# Substitutions in a nanobody designed against L-threonylcarbamoyladenylate synthase

The target was L-threonylcarbamoyladenylate synthase from an unclassified member of the Acidobacteriota.

Target sequence: MRSAGCRRPGSLLFVRDSRADPLRGTPRSSVMGMGYSRCRTPGYRRNPDVQQIQHIDPHGPDPVVIDRAAALLRAGELVAYPTETFYGLAGDPLNPEAVELIFAAKERPDRMALPLIAADREAVRSAVHEFSDSAERLAAALWPGALTLVLPASPALSPRLLGGGQTVGIRISPHAVALALARAFGSAIVATSANRSGQPAPMTAAEVRVALGGHVSLVLDGGPTRGGQASTVLDLTLNPPRLVRSGAVPVSVVEQVLGRRVT

Starting nanobody, numbered sequentially along the chain: EVQLVESGGGLVQPGGSLRLSCAASGFSFDYYMMSWVRQAPGKGLEWVATITPSSSTKDYVDSVKGRFTISRDNAKKSLYLQMNSLRAEDTAVYYCARYNRLTDEFPYRGQGTLVTVSS

Structure prediction before any mutation:
């Protein structure tokens, strides 16, 4: 059931297999070993000066602007957007070409998985294979918030997204633009900082344009962000849970919610 | 809490038309993709149509293309399905639902409205 537009039939504006995908002109069937080279042309920027910057109210984002941004994501293109700390880079986690564009734009090491943001618990559950009791406790107490949970990944997610692993980091962001994008997109979205790996995370739309140039089709300009700490990352696939990255949520708060220590 | 209330179903002859409505409340309707799904007697859920938040894109299952039109009114928090040229196989309970790209399950849907196309 392979979509002609990289979309599955009956569930989505994502990938309607079988020859018919009126929303996308991308060829569908892969030719062995070669099919993905044919896809090398869709979505690439030939002229960075055609990148668009669109103003957006970071506290009350215009649904029309958001829907346009979500349509670009569904087409396999990349969008930058403001968050509470830094500008993020969004892409379609189900589209292998979009995932490759993110890795290329960021010059990100192949083994580093890409994190997701979801708009609500239903979107989280559809992006993960299992949502444990520990995850329920942490989500109830700390989401929306700056806590990323590493959980078993849904098999629908691109293996490239997972960096060759079986797990995915996900959170529900408190930021209105990120939430609106995920809602309009219809699932969790890739959400990583809008910088090249190893460089400072950008806090303005202008810094995003300098950092990523023509790799990004649209920058949603919500003004300067505040900076600060990235999310705390906790791996719940391990027992005991493991703190992967210290961040904005203190580990003591995580331990209080769980009623146990983490390593 | 998400509430979706469908209405407008009924009995109609083949070739006839009906318009379904769905009133939404308890969530930011304007930002969500919305769908109609249906369940024929003795069968599972079938996706029928989806519309983006600004109505910029609409998509339909092949069996209803050209006959059904999905629309929405964000000011009224309402979703609609205009069904023309109805056929016996369109007989089903129709549900208004929030769309999710990752699954064919629709956990946020209403109680449904019955459409019967009787020949």
């Amino acid at each position: 059931m392979r979509s002609a537009g990289c979309r599955r039939p009956g569930s989505l504006l994502f990938v309607r297999d079988s020859r018919a995908d009126p929303l996308r002109g991308t060829p569908r069937s892969s030719v062995m070993g070669m099919g993905y080279s044919r896809c090398r042309t869709p979505g690439y920027r030939r002229n960075p000066d055609v990148q668009q910057i669109q103003h957006i109210d970071p506290h009350g984002p215009d649904p029309v602007v958001i829907d346009r941004a979500a349509a670009l994501l569904r087409a396999g293109e990349l969008v930058a957007y403001p968050t509470e700390t830094f500008y993020g880079l969004a892409g379609d986690p189900l589209n292998p070409e979009a995932v490759e564009l993110i890795f290329a734009a960021k010059e990100r090491p192949d083994r580093m998985a890409l994190p997701l943001i979801a708009a609500d618990r239903e979107a989280v559950r559809s992006a993960v294979h299992e949502f444990s009791d520990s995850a329920e406790r942490l989500a109830a107490a700390l989401w929306p918030g700056a806590l990323t949970l590493v959980l078993p990944a849904s098999p629908a997610l691109s293996p490239r997204l997972l960096g060759g692993g079986q797990t995915v980091g996900i959170r529900i962001s408190p930021h209105a633009v990120a939430l609106a994008l995920a809602r309009a997109f219809g699932s969790a979205i890739v959400a990583t900082s809008a910088n090249r790996s190893g460089q400072p995370a950008p806090m303005t739309a202008a810094e995003v344009r300098v950092a990523l140039g023509g790799h990004v089709s649209l920058v949603l300009d919500g003004g300067p962000t505040r900076g600060g700490q990235a999310s705390t990352v906790l791996d719940l696939t391990l027992n005991p849970p493991r703190l992967v990255r210290s961040g904005a949520v203190p580990v003591s708060v995580v331990e209080q919610v769980l009623g146990r220590r983490v390593t | 809490e998400v509430q979706l209330v469908e209405s407008g179903g009924g009995l109609v002859q083949p070739g006839g038309s009906l318009r379904l409505s769905c009133a939404a409340s308890g969530f930011s309707f304007d930002y969500y993709m919305m769908s109609w799904v249906r369940q024929a007697p003795g069968k599972g859920l079938e996706w029928v149509a989806t519309i983006t938040p600004s109505s910029s894109t609409k998509d339909y299952v092949d069996s209803v293309k050209g006959r059904f039109t999905i629309s929405r009114d964000n000011a009224k928090k309402s979703l609609y399905l205009q069904m023309n040229s109805l056929r016996a196989e369109d007989t089903a309970v129709y549900y208004c639902a929030r769309y999710n790209r990752l699954t064919d399950e629709f956990p946020y849907r209403g109680q449904g409205t019955l459409v019967t196309v009787s020949s």

All structures and binding outcomes reported here were predicted, and none was measured.

(1) Y32→W, in the binder's CDR1, was predicted to bind the target about as tightly as the starting design. Neither sequence could be placed on the target with confidence, so the contacts of the two aromatic rings could not be compared. Y32 was kept.

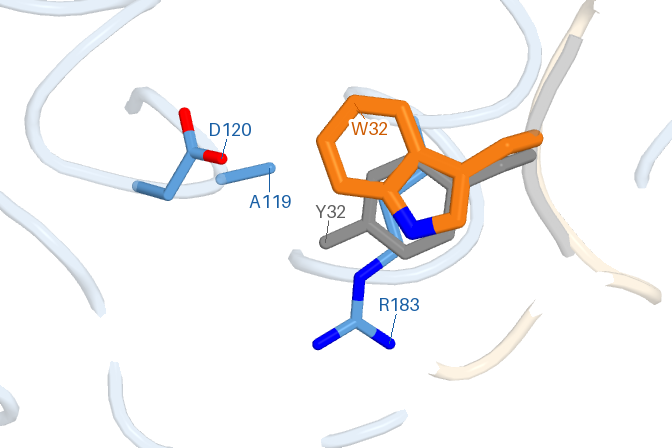
Binder substitution Y32→W, with the old side chain in gray, the new one in orange and target residues A119, D120 and R183 in blue. In every panel, a dashed line is a polar contact in that particular model; the text follows the consensus of the predictions, so the two can differ.

(2) With S54→R in CDR2, predicted affinity fell below that of the starting design. A small hydroxyl side chain gave way to a long, positively charged one, but neither design had a reliable pose from which to explain the loss. S54 was kept.

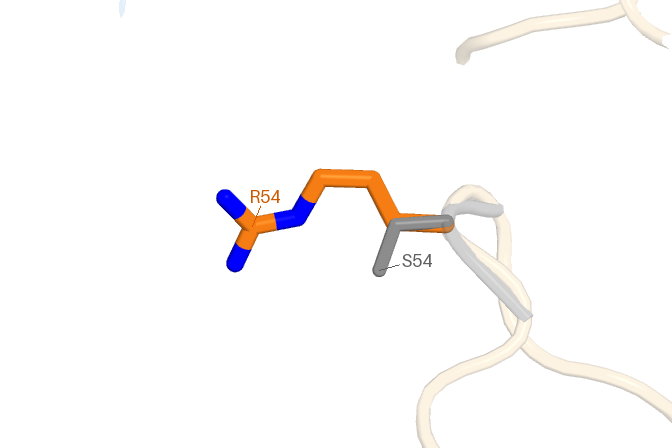
S54→R, with the earlier binder laid onto the variant's pose and no target residue near enough to draw.

(3) The R101→S variant, altered in CDR3, showed poorer predicted binding than the starting design. The binder's placement remained uncertain, so the cost of removing the arginine could not be traced to any contact. The substitution was dropped.

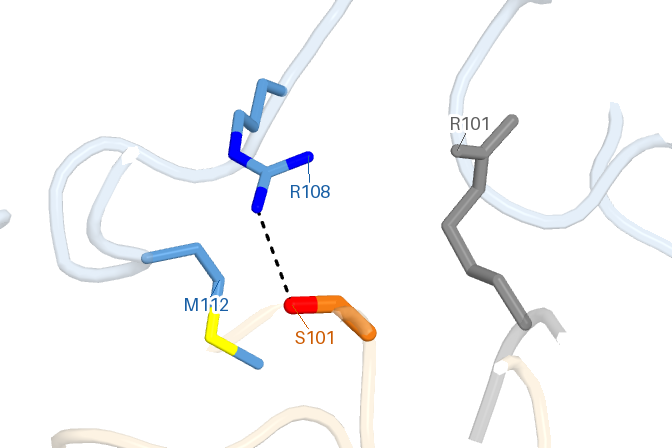
R101→S with target R108 and M112, the earlier binder laid onto the variant's pose.

(4) P53→G, in CDR2, moved predicted binding sharply upward from the starting design. The complex now had a well-defined pose, in which the backbone of binder G53 formed a hydrogen bond with D67 on a target helix. Proline lacks an amide hydrogen and restricts the backbone, so glycine may have supplied a donor, the flexibility to reach the carboxylate, or both. This variant became the best design so far.

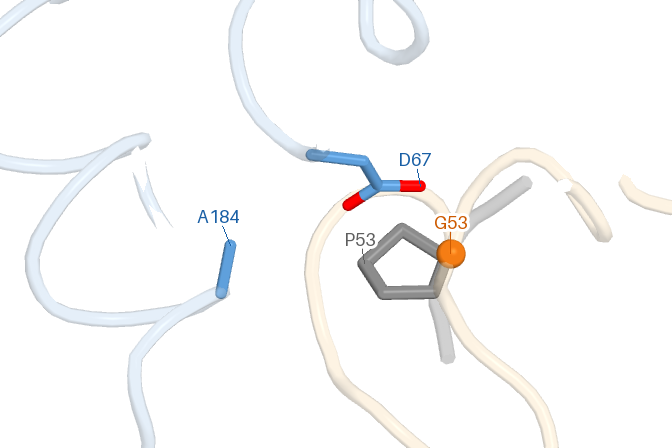
P53→G with target D67 and A184.

(5) R101→I, in CDR3, greatly hurt modelled binding relative to the best design so far. The arginine had formed a salt bridge with target D92, rested against target L94, F185 and G186, and shared a main-chain hydrogen bond with G186. With isoleucine, no dependable pose remained. A branched hydrocarbon apparently could not replace the arginine's reach and charge, despite the hydrophobic neighbors. R101 was kept.

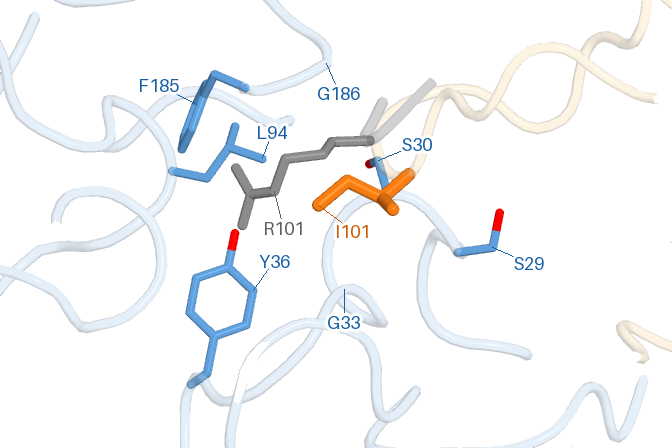
R101→I laid onto the earlier pose, with target residues including L94, F185 and G186.

(6) The E105→S variant, also in CDR3, was predicted to perform better than the best design so far. Neither side chain held a persistent contact with the target, although the pose shifted. Removing a negative charge may have suited a site bearing several acidic residues, but direct contacts did not explain the gain. P53→G/E105→S was carried forward.

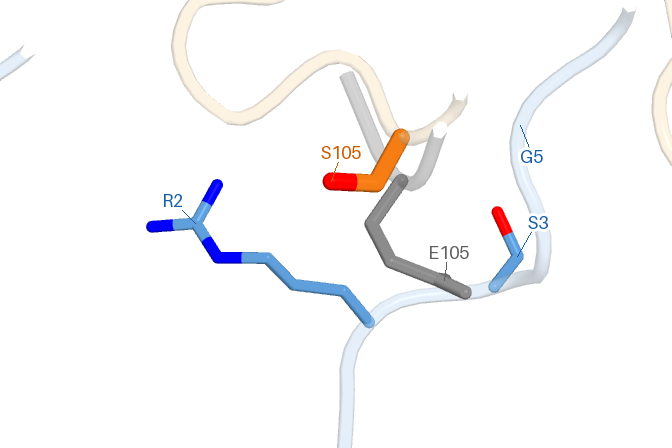
E105→S with target R2, S3 and G5.

(7) With R101→G, the binder was predicted to hold the target far more loosely than P53→G/E105→S did. In that design, the CDR3 arginine still paired with target D92 and contacted F185 and G186, and it also hydrogen-bonded to the backbone of target V15. The glycine variant could not be positioned reliably, which suggested that this side chain anchored the loop. The substitution was rejected.

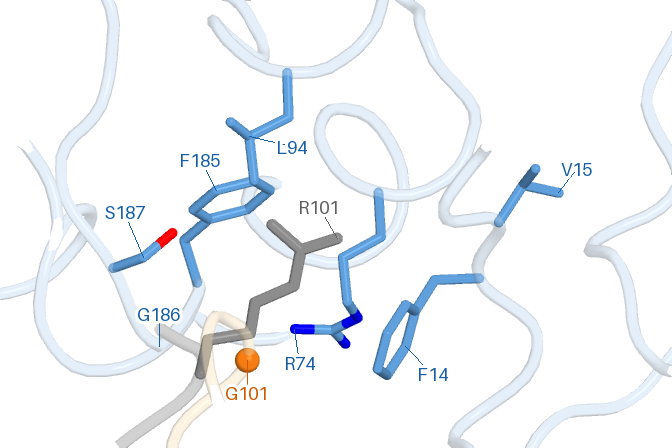
R101→G with target residues including V15, L94, F185 and G186.

(8) For Y31→E in CDR1, computed affinity was much lower than that of the best design so far. The tyrosine had lain against target P61, P63, I66, A180 and R183, with hydrogen bonds to the backbones of P61 and A184. Glutamate engaged only R183, adding a salt bridge to it. The binder also moved, and its S28, R101 and P107 lost their packing against target R183, G186 and E122, respectively. The ion pair seemed a poor exchange for a ring covering a largely nonpolar patch, and Y31 was kept.

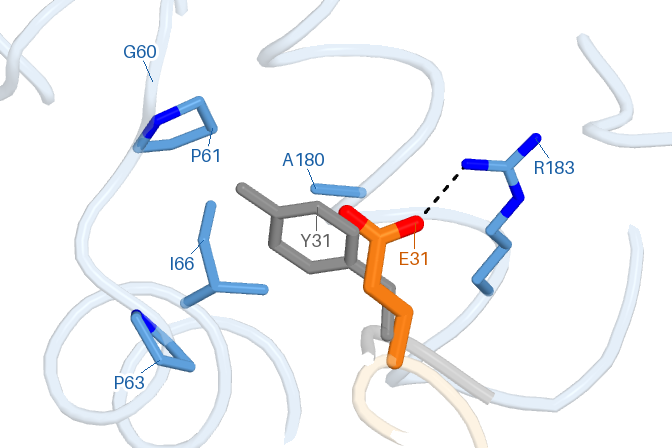
Y31→E with target G60, P61, P63, I66, A180 and R183.

(9) The Y31→D variant showed much poorer predicted binding than the best design so far. Aspartate formed a salt bridge with target R183 and preserved the main-chain hydrogen bond to target A184, but gave up the contacts with P61, P63, I66 and A180. In the altered pose, binder R101 gained a contact with target R74. Both acidic replacements thus pointed to the tyrosine's packing and hydrogen bonding as more valuable than charge pairing here. Y31 again stayed.

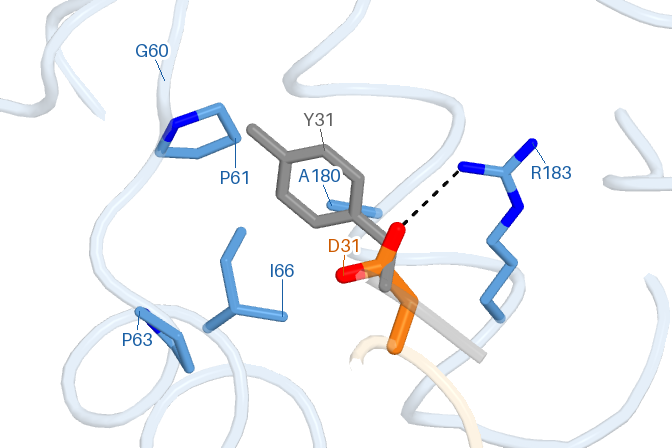
Y31→D with target G60, P61, P63, I66, A180 and R183.

(10) M33→F, in CDR1, sent predicted binding steeply downward from the best design so far. Methionine had leaned on R74 in a target helix, whereas the phenylalanine variant had no trustworthy pose. A rigid, bulkier ring may not have fitted where the flexible chain did. M33 was kept.

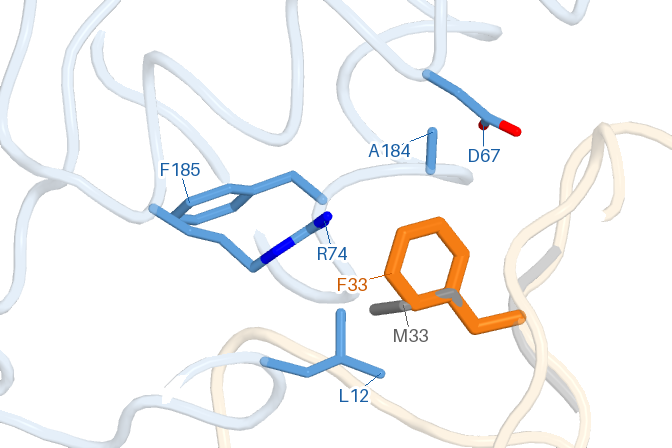
M33→F laid onto the earlier pose, with target L12, D67, R74, A184 and F185.

(11) T52→N, in CDR2, hurt modelled binding relative to the best design so far. Threonine had only grazed target L12, D67 and R74. Asparagine settled against D67, but the binder shifted, separating its Y99 from target G186 and its P107 from target E122. These losses elsewhere may have outweighed the closer local contact. T52 was kept.

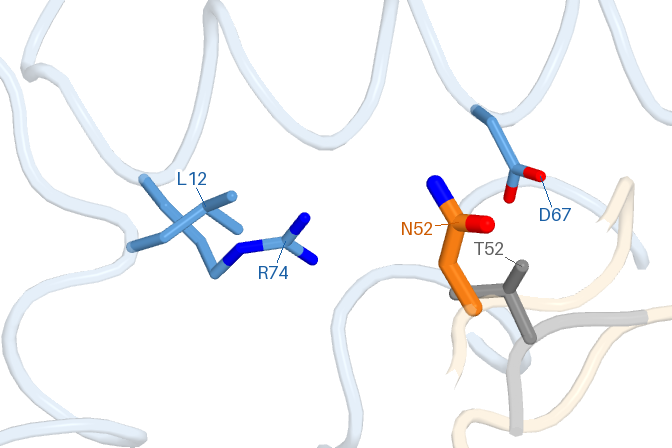
T52→N with target L12, D67 and R74.

(12) The Y108→K variant, in CDR3, was predicted to outperform the best design so far. Both tyrosine and lysine lay against target E122, while a change in pose took binder P107 away from that residue. A positive charge beside the glutamate plausibly improved the electrostatic match, although the lysine formed no salt bridge in the model. Y108→K was carried forward with P53→G/E105→S.

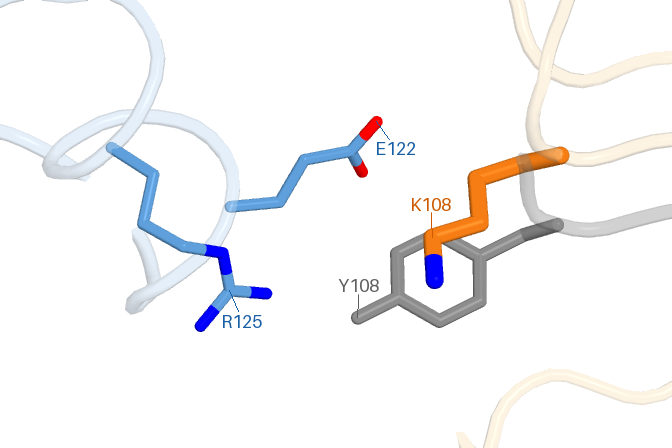
Y108→K with target E122 and R125.

(13) With R98→L in CDR3, the binder was expected to bind far more loosely than the best design so far. The arginine had formed salt bridges with target D120 and E122. Leucine could offer neither, which probably explained why the complex no longer had a well-defined arrangement. R98 was kept.

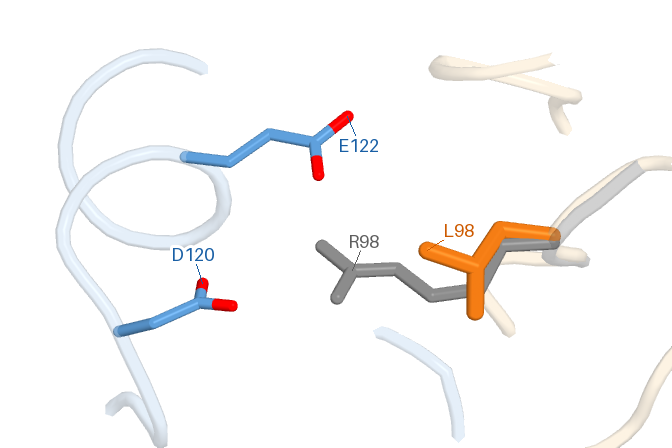
R98→L laid onto the earlier pose, with target D120 and E122.

(14) For R101→S, now made in P53→G/E105→S/Y108→K, predicted affinity was greatly diminished. Serine kept the main-chain hydrogen bond with target G186 and, in a shifted pose, added hydrogen bonds to that residue's backbone and to target S187. It lost the salt bridge to target D92 and the packing against F185, G186 and S187, for which the new bonds apparently could not compensate. R101 was retained.

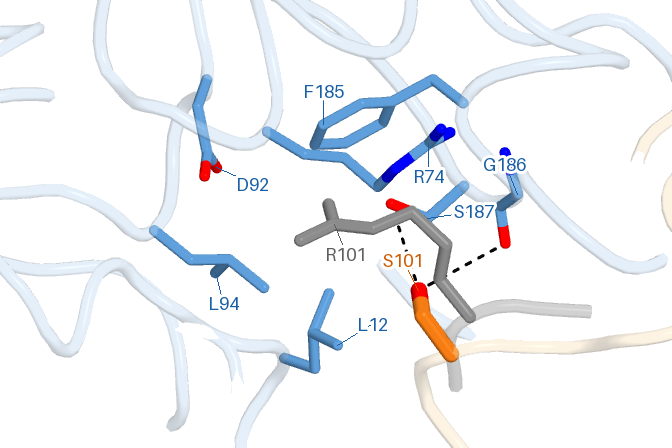
R101→S with target residues including D92, F185, G186 and S187.

The best design overall was P53→G/E105→S/Y108→K. It had a confidently modelled interface and was predicted to bind far better than the starting design.

Final sequence: EVQLVESGGGLVQPGGSLRLSCAASGFSFDYYMMSWVRQAPGKGLEWVATITGSSSTKDYVDSVKGRFTISRDNAKKSLYLQMNSLRAEDTAVYYCARYNRLTDSFPKRGQGTLVTVSS

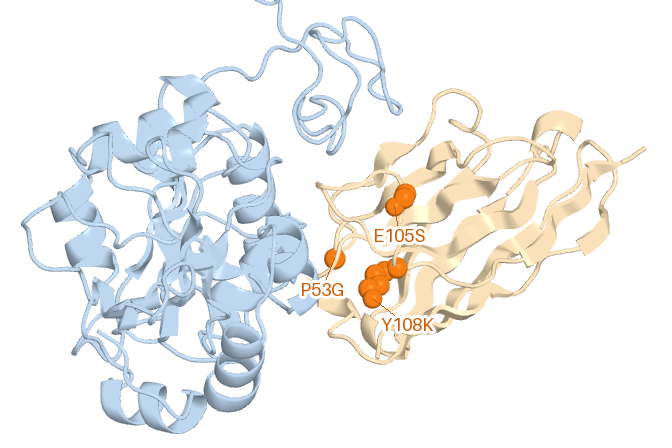
The final complex, with the target in pale blue, the binder in pale orange and the side chains that differ from the start as orange spheres.

The predictions favored a binder whose CDR3 met the target's acidic residues with long, basic side chains: R98 for target D120 and E122, R101 for target D92 and the F185–S187 segment, and K108 beside target E122. In CDR1, they favored tyrosine at position 31, over the patch around target P61, I66 and A180, and methionine at 33, against target R74. In CDR2, they favored the small residues G53 and S54, both hydrogen-bonded to target D67. Binder S28, Y32, W47, Y99 and L102 completed the interface, although none was varied in a confidently placed design.

The predictions disfavored uncharged replacements for either arginine, acidic residues at 31, phenylalanine at 33 and proline at 53. Less strongly, they disfavored asparagine at 52, arginine at 54 and glutamate at 105. A new salt bridge or hydrogen bond did not improve predicted binding when it came at the expense of broad packing.